The surface this binder covers has an exposed β-strand edge, a sheet face that mixes aromatic, small polar and acidic side chains, and a helix alongside. It belongs to a GK1464-like domain-containing protein from Bacillaceae, and the sequence used may be a single domain of that protein.

Target sequence: MEYLSRNEILNELQTSLPEYIEKFDLDSIGIFEEHGEGDRYYLGYTVSKDEKTYHIHLPYTKSEEGSLTPLGNEWTVETDEPNNEDRRGFDSLESVFEQI

Starting design, a 73-residue minibinder: HMNRAAIRRDLLIAARLKLGSSRTFLLDGRRVEVRAVEVNGRPVHEIRIGNRHFYLIDLVERGIRVIESVLRR

Predicted complex (target, then binder):
């Protein structure tokens, strides 16, 4: 298992932003962070496309030292539609962008 | 429901924050904190609503959408 600092993960996420905007014709892209219950953290992107906003994230666990370990490689997509359930099961970020 | 004009007005104020400064607004009964920070040496704005943090480079136009998305849920 790889242990990464929060800043290392944020840096990696930020490096890819210009590529994704251009490739998938996004209106905007930013970084998303959520502090979950217990040792859970969620990191990824907040994205706008076609007047809709999405929060797209991967789950991590936090060690006692503050290092983050990925819980899996499946992305979750939260839409801003009322009463919509989160969409899960995306095995790549590219597949998320192709479907939104 | 939400007052988009009030959100926009608050974000226009926050867009002028000096790096390292922050400002908290009350929007629809919720605290929304905006901070001027750097991520990987690039100046951005961080929007904090509860346990959710968002890092944006175009605060006013993107921030309205983010805030509406979070507060609507």
């Amino acid at each position: 298992m790889e242990y990464l600092s929060r800043n290392e993960i944020l840096n990696e996420l930020q490096t890819s932003l210009p590529e994704y905007i251009e490739k998938f014709d996004l209106d905007s892209i930013g970084i998303f962070e959520e502090h979950g219950e217990g040792d859970r953290y969620y990191l990824g992107y907040t994205v706008s496309k076609d007047e809709k906003t999405y929060h797209i994230h991967l789950p991590y666990t936090k060690s006692e030292e503050g290092s983050l370990t990925p819980l899996g490689n499946e992305w979750t997509v939260e839409t801003d539609e009322p009463n919509n359930e989160d969409r899960r099961g995306f095995d790549s970020l590219e597949s998320v962008f192709e479907q939104i | 429901h939400m007052n988009r004009a009030a959100i926009r007005r608050d974000l226009l104020i926050a867009a002028r924050l000096k790096l390292g400064s922050s400002r908290t607004f009350l929007l629809d009964g919720r605290r929304v904190e905006v901070r001027a920070v750097e991520v990987n040496g690039r100046p951005v704005h961080e929007i904090r609503i509860g346990n959710r943090h968002f890092y944006l480079i175009d605060l006013v136009e993107r921030g309205i959408r983010v805030i509406e998305s979070v507060l609507r849920r």

At the start, the binder's fourth strand and the loop before it pair backbone to backbone with target Ile31, Glu33 and His35. Its second helix lies across the sheet face, and its second strand reaches the target helix. Nothing here is measured: structures and binding effects are both computational predictions. Each trial makes one mutation in the best design so far, the incumbent, and is judged against it.

In trial 1, introducing Y55N is predicted to lower binding. Tyr55, on the binder's fourth strand, pairs with and rests against target Ile31 while hydrogen bonding to target Arg6 and Glu33. Asparagine probably lacks the reach and surface to do the same, but the variant cannot be placed reliably, so its contacts are unknown.

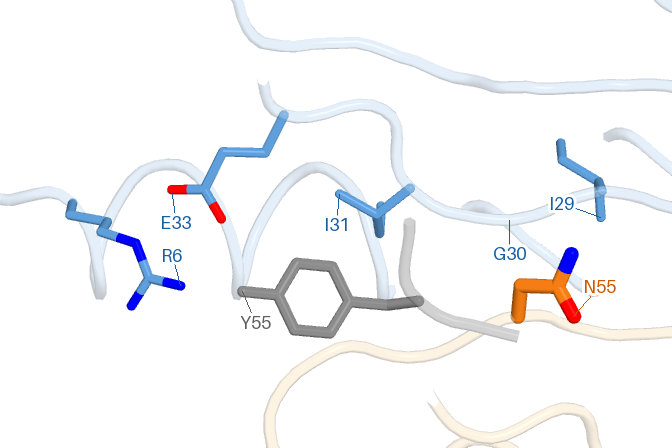
Y55N near target Arg6, Ile31 and Glu33, with the old side chain gray, the new one orange and target residues blue. These views use one predicted model apiece and draw its polar contacts as dashes; the discussion ignores those that don't recur across predictions.

Under H53E, trial 2, the modelled interface becomes weaker. Binder His53, on the same strand, pairs with target Glu33, makes a further hydrogen bond to it and touches target His35. A carboxylate beside Glu33 would plausibly be repelled, though again there is no dependable structure to check.

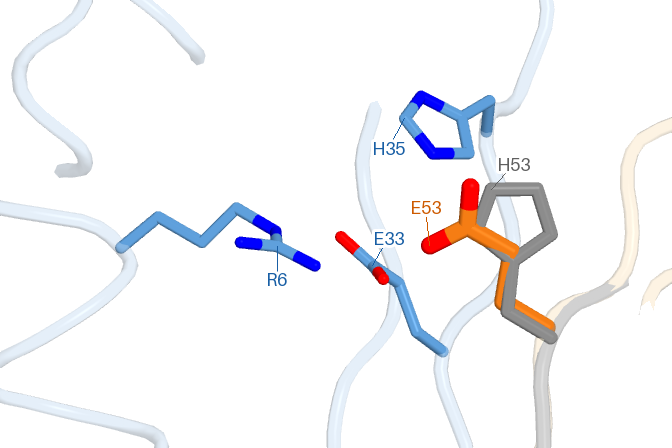
H53E laid onto the earlier design's pose, beside target Arg6, Glu33 and His35.

In trial 3, the R72A variant's computed affinity is on par with the incumbent's. Arg72, in the binder's second helix, forms a salt bridge with target Asp80, whereas alanine makes no lasting contact. Exposed ion pairs often add little because water competes for both charges. The starting design stays.

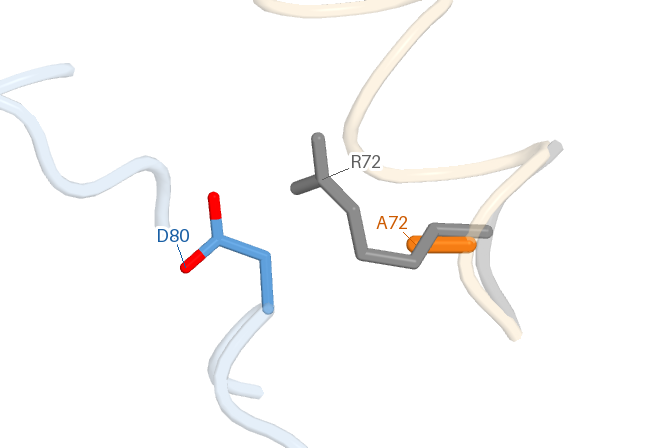
R72A with target Asp80.

Once H53S is made in trial 4, the predicted interaction is greatly strengthened. Serine keeps the backbone pairing with target Glu33 but gives up histidine's other contacts with Glu33 and His35. Elsewhere, binder Val39 now meets target Leu10, and binder Arg42 meets target Gln14. A smaller side chain may let the binder settle against the target helix. This variant becomes the incumbent.

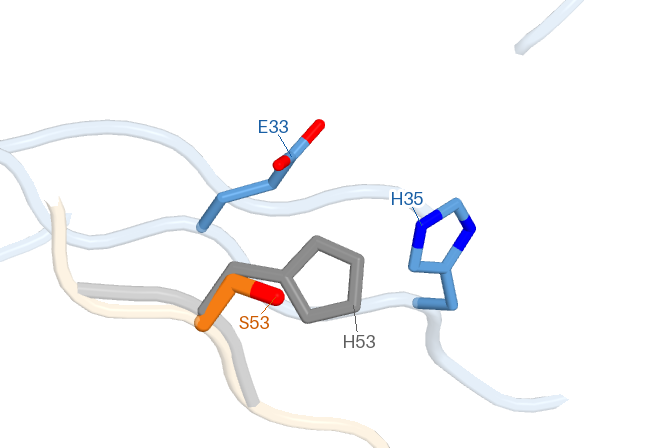
H53S with target Glu33 and His35.

Introducing V39I in trial 5 is expected to raise binding. Both side chains, on the binder's second strand, lie against Leu10 and Gln14 of the target helix, and isoleucine's extra carbon probably fills that space better. The hydrogen bond from binder Ser69 to target His55 is lost, but V39I is carried forward.

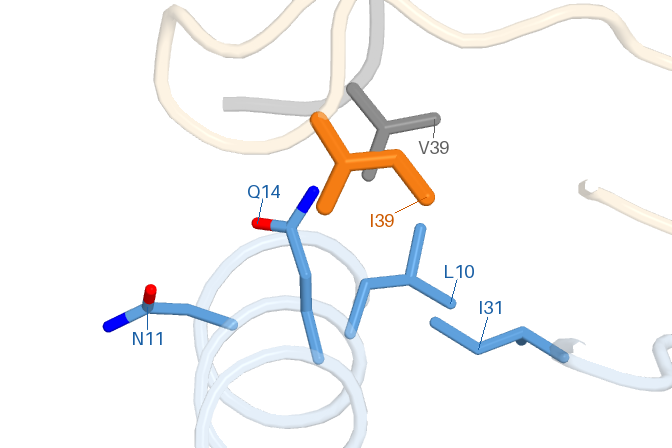
V39I among target Leu10, Asn11, Gln14 and Ile31.

Under S53T, trial 6, the computed interface becomes much weaker. Threonine retains the backbone pairing with target Glu33, but binder Tyr55 stops leaning on that glutamate. Branching at the β-carbon may crowd the paired strands, although the contact changes look modest for so large a drop.

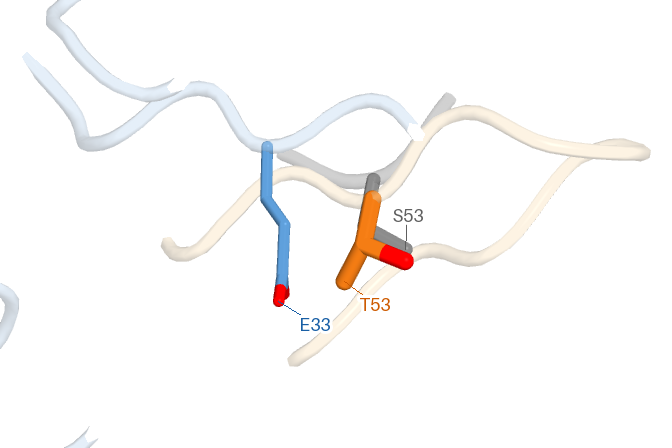
S53T beside target Glu33.

In trial 7, the I39H variant's predicted affinity declines sharply. Histidine gains a hydrogen bond to target Gln14 and loses isoleucine's contact with target Leu10. This patch of helix seems to reward nonpolar packing more than an added polar bond.

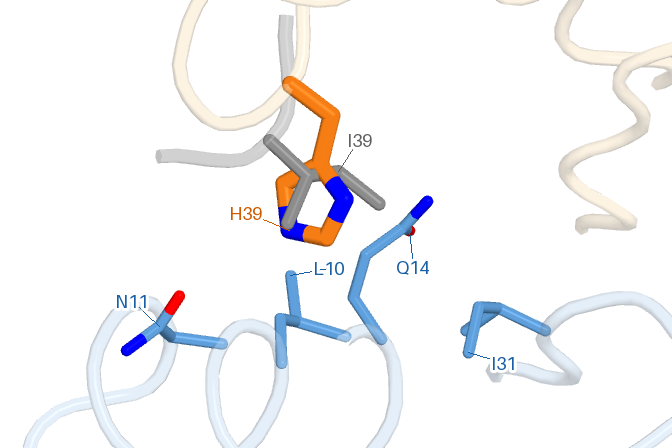
I39H among target Leu10, Asn11, Gln14 and Ile31.

Once R52D is made in trial 8, the modelled interaction is severely undermined. Arg52, on the binder's fourth strand, lies against target Phe32 and Glu34 and forms salt bridges with target Glu34 and Glu78. Aspartate holds no consistent contact, and the binder docks differently. A short, negative side chain is presumably a poor partner for these glutamates.

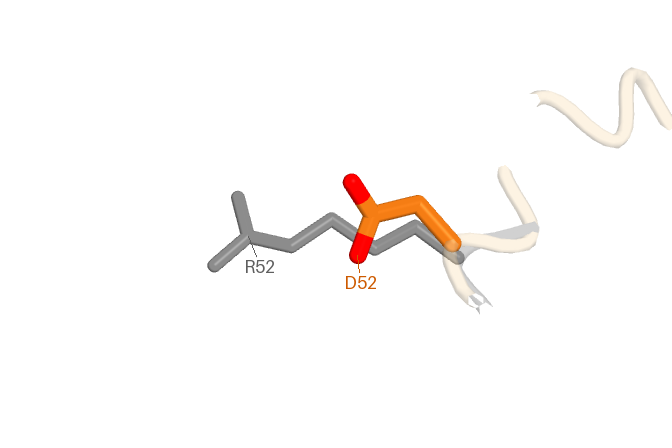
R52D, with the old binder laid onto the new pose and no target residue close enough to draw.

Introducing R23Y in trial 9 lowers predicted binding by a wide margin. Neither arginine nor tyrosine at this position on the binder's first strand stays in touch with the target. Binder Ser69 and Arg73 even regain polar contacts, so the interface contacts do not explain the result.

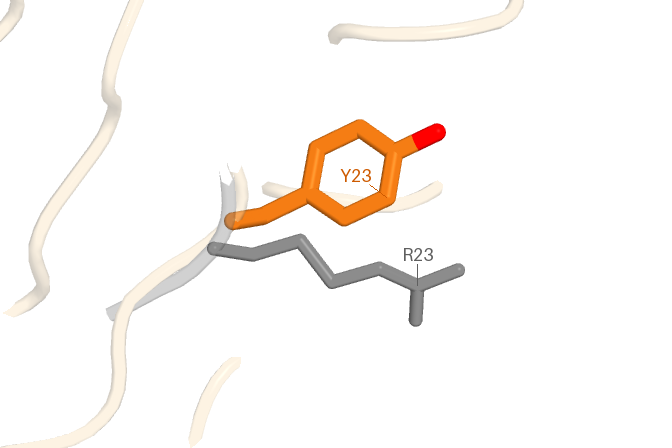
R23Y, with no target residue near enough to show.

Under N51G, trial 10, the interface is predicted to become far weaker. Binder Asn51, in the loop before the fourth strand, pairs with the backbone of target His35 and adds another hydrogen bond to that backbone. Glycine keeps only the pairing. The missing bond and a more flexible loop could both contribute.

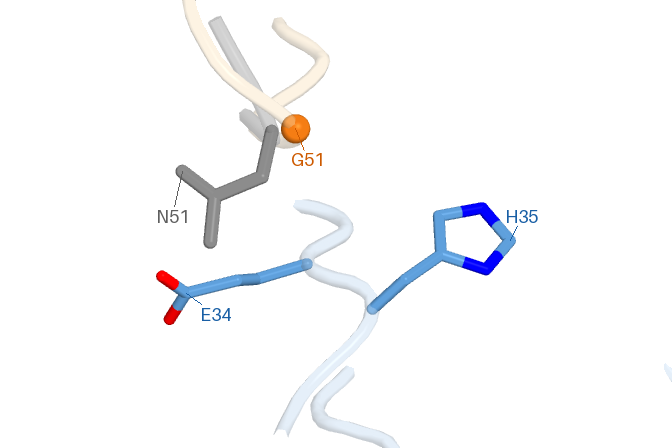
N51G with target Glu34 and His35.

In trial 11, the N40H variant's computed affinity declines relative to the incumbent's. Asn40, in the loop after the binder's second strand, touches target Asn11 and hydrogen bonds to it. Histidine still touches but no longer bonds, which may outweigh the polar contacts gained by binder Arg65, Ser69 and Arg73.

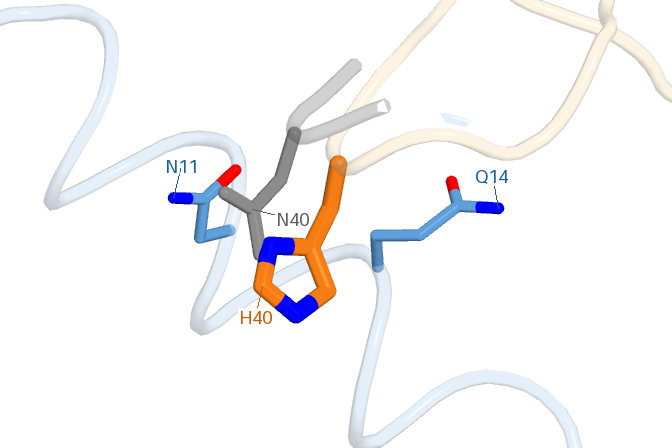
N40H with target Asn11 and Gln14.

Once R52L is made in trial 12, the predicted interaction is badly undermined. Leucine preserves the packing against target Phe32 and Glu34 but cannot form the salt bridges to Glu34 and Glu78. Binder Arg62 also loses a hydrogen bond to the backbone of target Ile29. Packing alone appears insufficient at position 52, which points to a need for the charge.

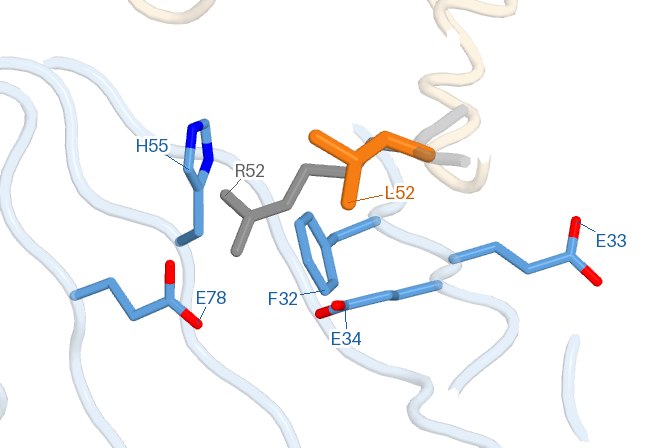
R52L among target Phe32, Glu34, His55 and Glu78.

Introducing Y55N in trial 13, now alongside H53S/V39I, is expected to lower binding greatly. The binder adopts another orientation, in which Asn55 makes backbone hydrogen bonds with target Ile29 and Ile31. Tyrosine's packing on target Ile31 and Glu33 is gone, as are its bonds to Arg6 and Glu33. Backbone pairing apparently cannot replace the ring and its hydroxyl.

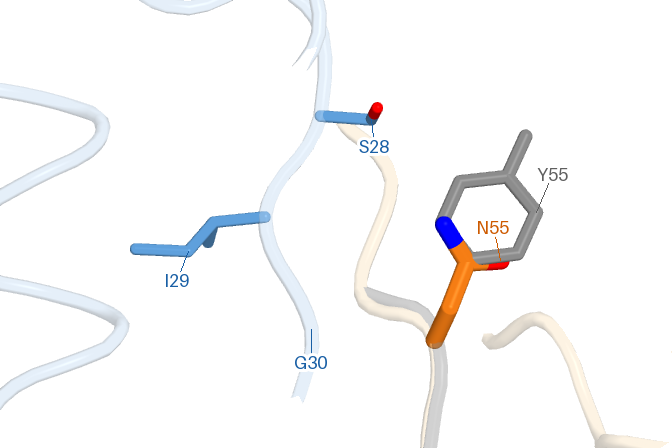
Y55N, with the old binder laid onto the new pose, near target Ser28, Ile29 and Gly30.

Under R62F, trial 14, the modelled interface becomes stronger. Arg62, in the binder's second helix, touches target Ser28 and hydrogen bonds to the backbone of target Ile29. Phenylalanine trades that bond for broad contact with target Ser28, Ile29, Thr46, Val47 and Ser48. A flat ring likely suits this patch of sheet, whose small side chains leave room for it. Binder Arg65 and Ser69 also recover their links to target Glu51 and His55, and the backbone of binder Asn40 bonds to target Asn11. The incumbent is now H53S/V39I/R62F.

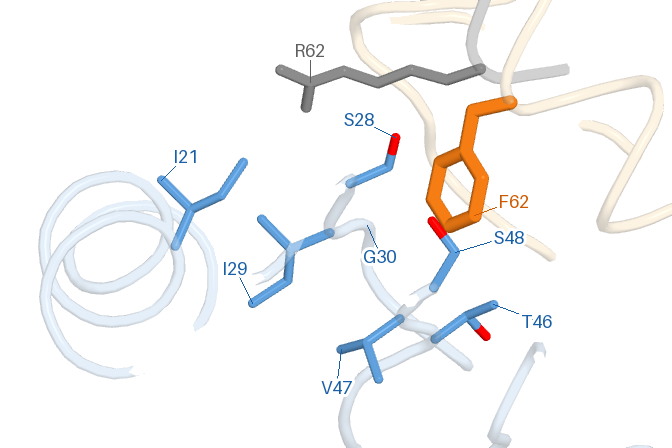
R62F among target Ser28, Ile29, Thr46, Val47 and Ser48.

In trial 15, the I57V variant's predicted affinity roughly matches the incumbent's. Ile57, in a binder loop, only grazes target Leu17, so valine probably sacrifices little by losing that contact. Binder Asn40 gains a hydrogen bond to target Thr15 without evident net benefit, and Ile57 stays.

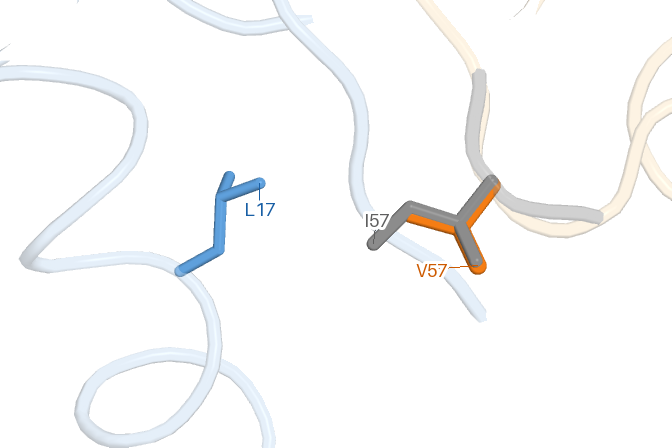
I57V beside target Leu17.

Once S53N is made in trial 16, the computed interaction is preserved. Asparagine keeps the backbone pairing with target Glu33 and adds a hydrogen bond to it, while binder Glu46 no longer sits near that like charge. Set beside histidine, glutamate and threonine, this suggests that position 53 prefers a compact, neutral residue without β-branching. The incumbent keeps Ser53.

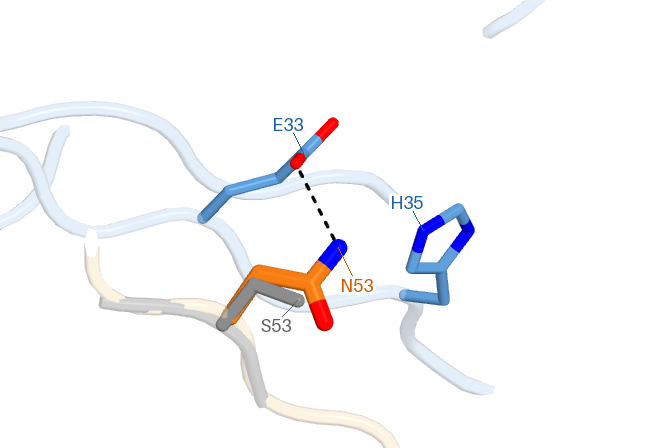
S53N with target Glu33 and His35.

Introducing R72S in trial 17 is predicted to leave binding intact. Serine gives up both the salt bridge to target Asp80 and a hydrogen bond to its backbone. As with alanine, these contacts seem dispensable, but removing them brings no gain and the mutation is not kept.

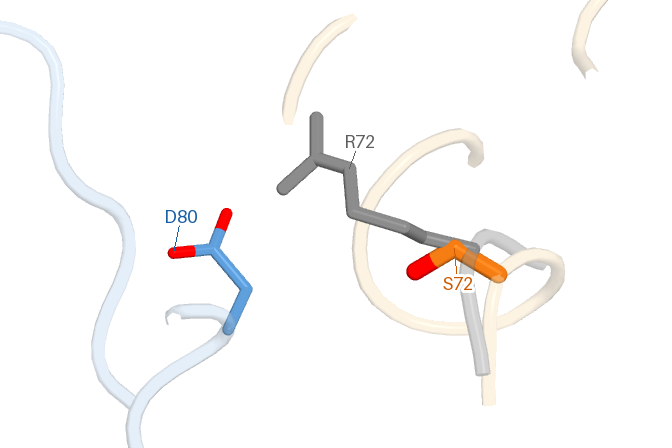
R72S with target Asp80.

Under R52L, repeated in trial 18 with Phe62 in the binder, the modelled interface again becomes much weaker. This time the binder shifts. Leucine merely brushes target Leu26 and Asp27, where arginine had engaged target Phe32, Glu34 and Glu78. The added helix packing does not appear to make up for that anchor.

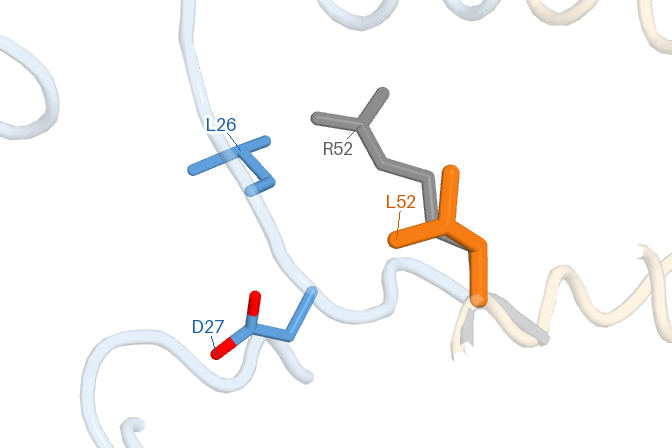
R52L, with the old binder laid onto the new pose, near target Leu26 and Asp27.

In trial 19, the R65N variant's computed affinity falls far below the incumbent's. Arg65, in the binder's second helix, forms a salt bridge with target Glu51. The shorter, neutral asparagine finds no stable partner, and the binder sits differently. The bridge may help position the helix, though an earlier incumbent managed without it.

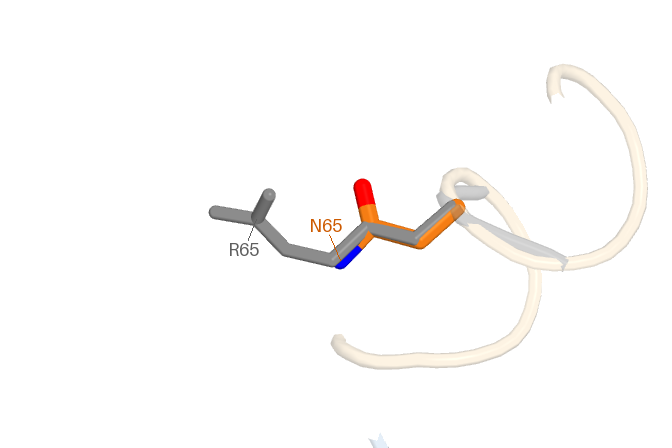
R65N, with the old binder laid onto the new pose and no target residue within drawing range.

The best design overall is V39I/H53S/R62F, predicted to bind far better than the start.

Final sequence: HMNRAAIRRDLLIAARLKLGSSRTFLLDGRRVEVRAVEINGRPVHEIRIGNRSFYLIDLVEFGIRVIESVLRR

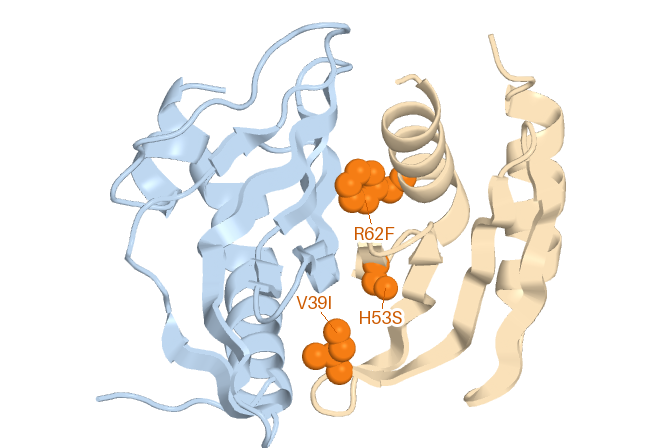
The final complex, with the target pale blue, the binder pale orange and the V39I/H53S/R62F side chains as orange spheres.

The predictions favor a binder that extends the target's sheet along Ile31, Glu33 and His35. In that stretch of the binder, they favor Asn51 for its bond to the target backbone, a long, positive Arg52 for target Glu34 and Glu78, a small serine or asparagine at 53, and Tyr55 for both packing and hydrogen bonding. Binder Phe54 covers target Phe32, Thr46 and His55, but its contribution is untested.

On either side, they favor nonpolar packing, with binder Ile39 against the target helix and Phe62 on the sheet face, supported by the polar contacts of binder Asn40 and Arg65. Binder positions 57 and 72 tolerate the smaller residues tried.

In the binder, the predictions argue against removing the charge at 52 or 65, placing a bulky, acidic or β-branched residue at 53, and using histidine at 39 or 40, glycine at 51 or asparagine at 55. Tyrosine at 23 is also disfavored, even though that position makes no lasting contact with the target.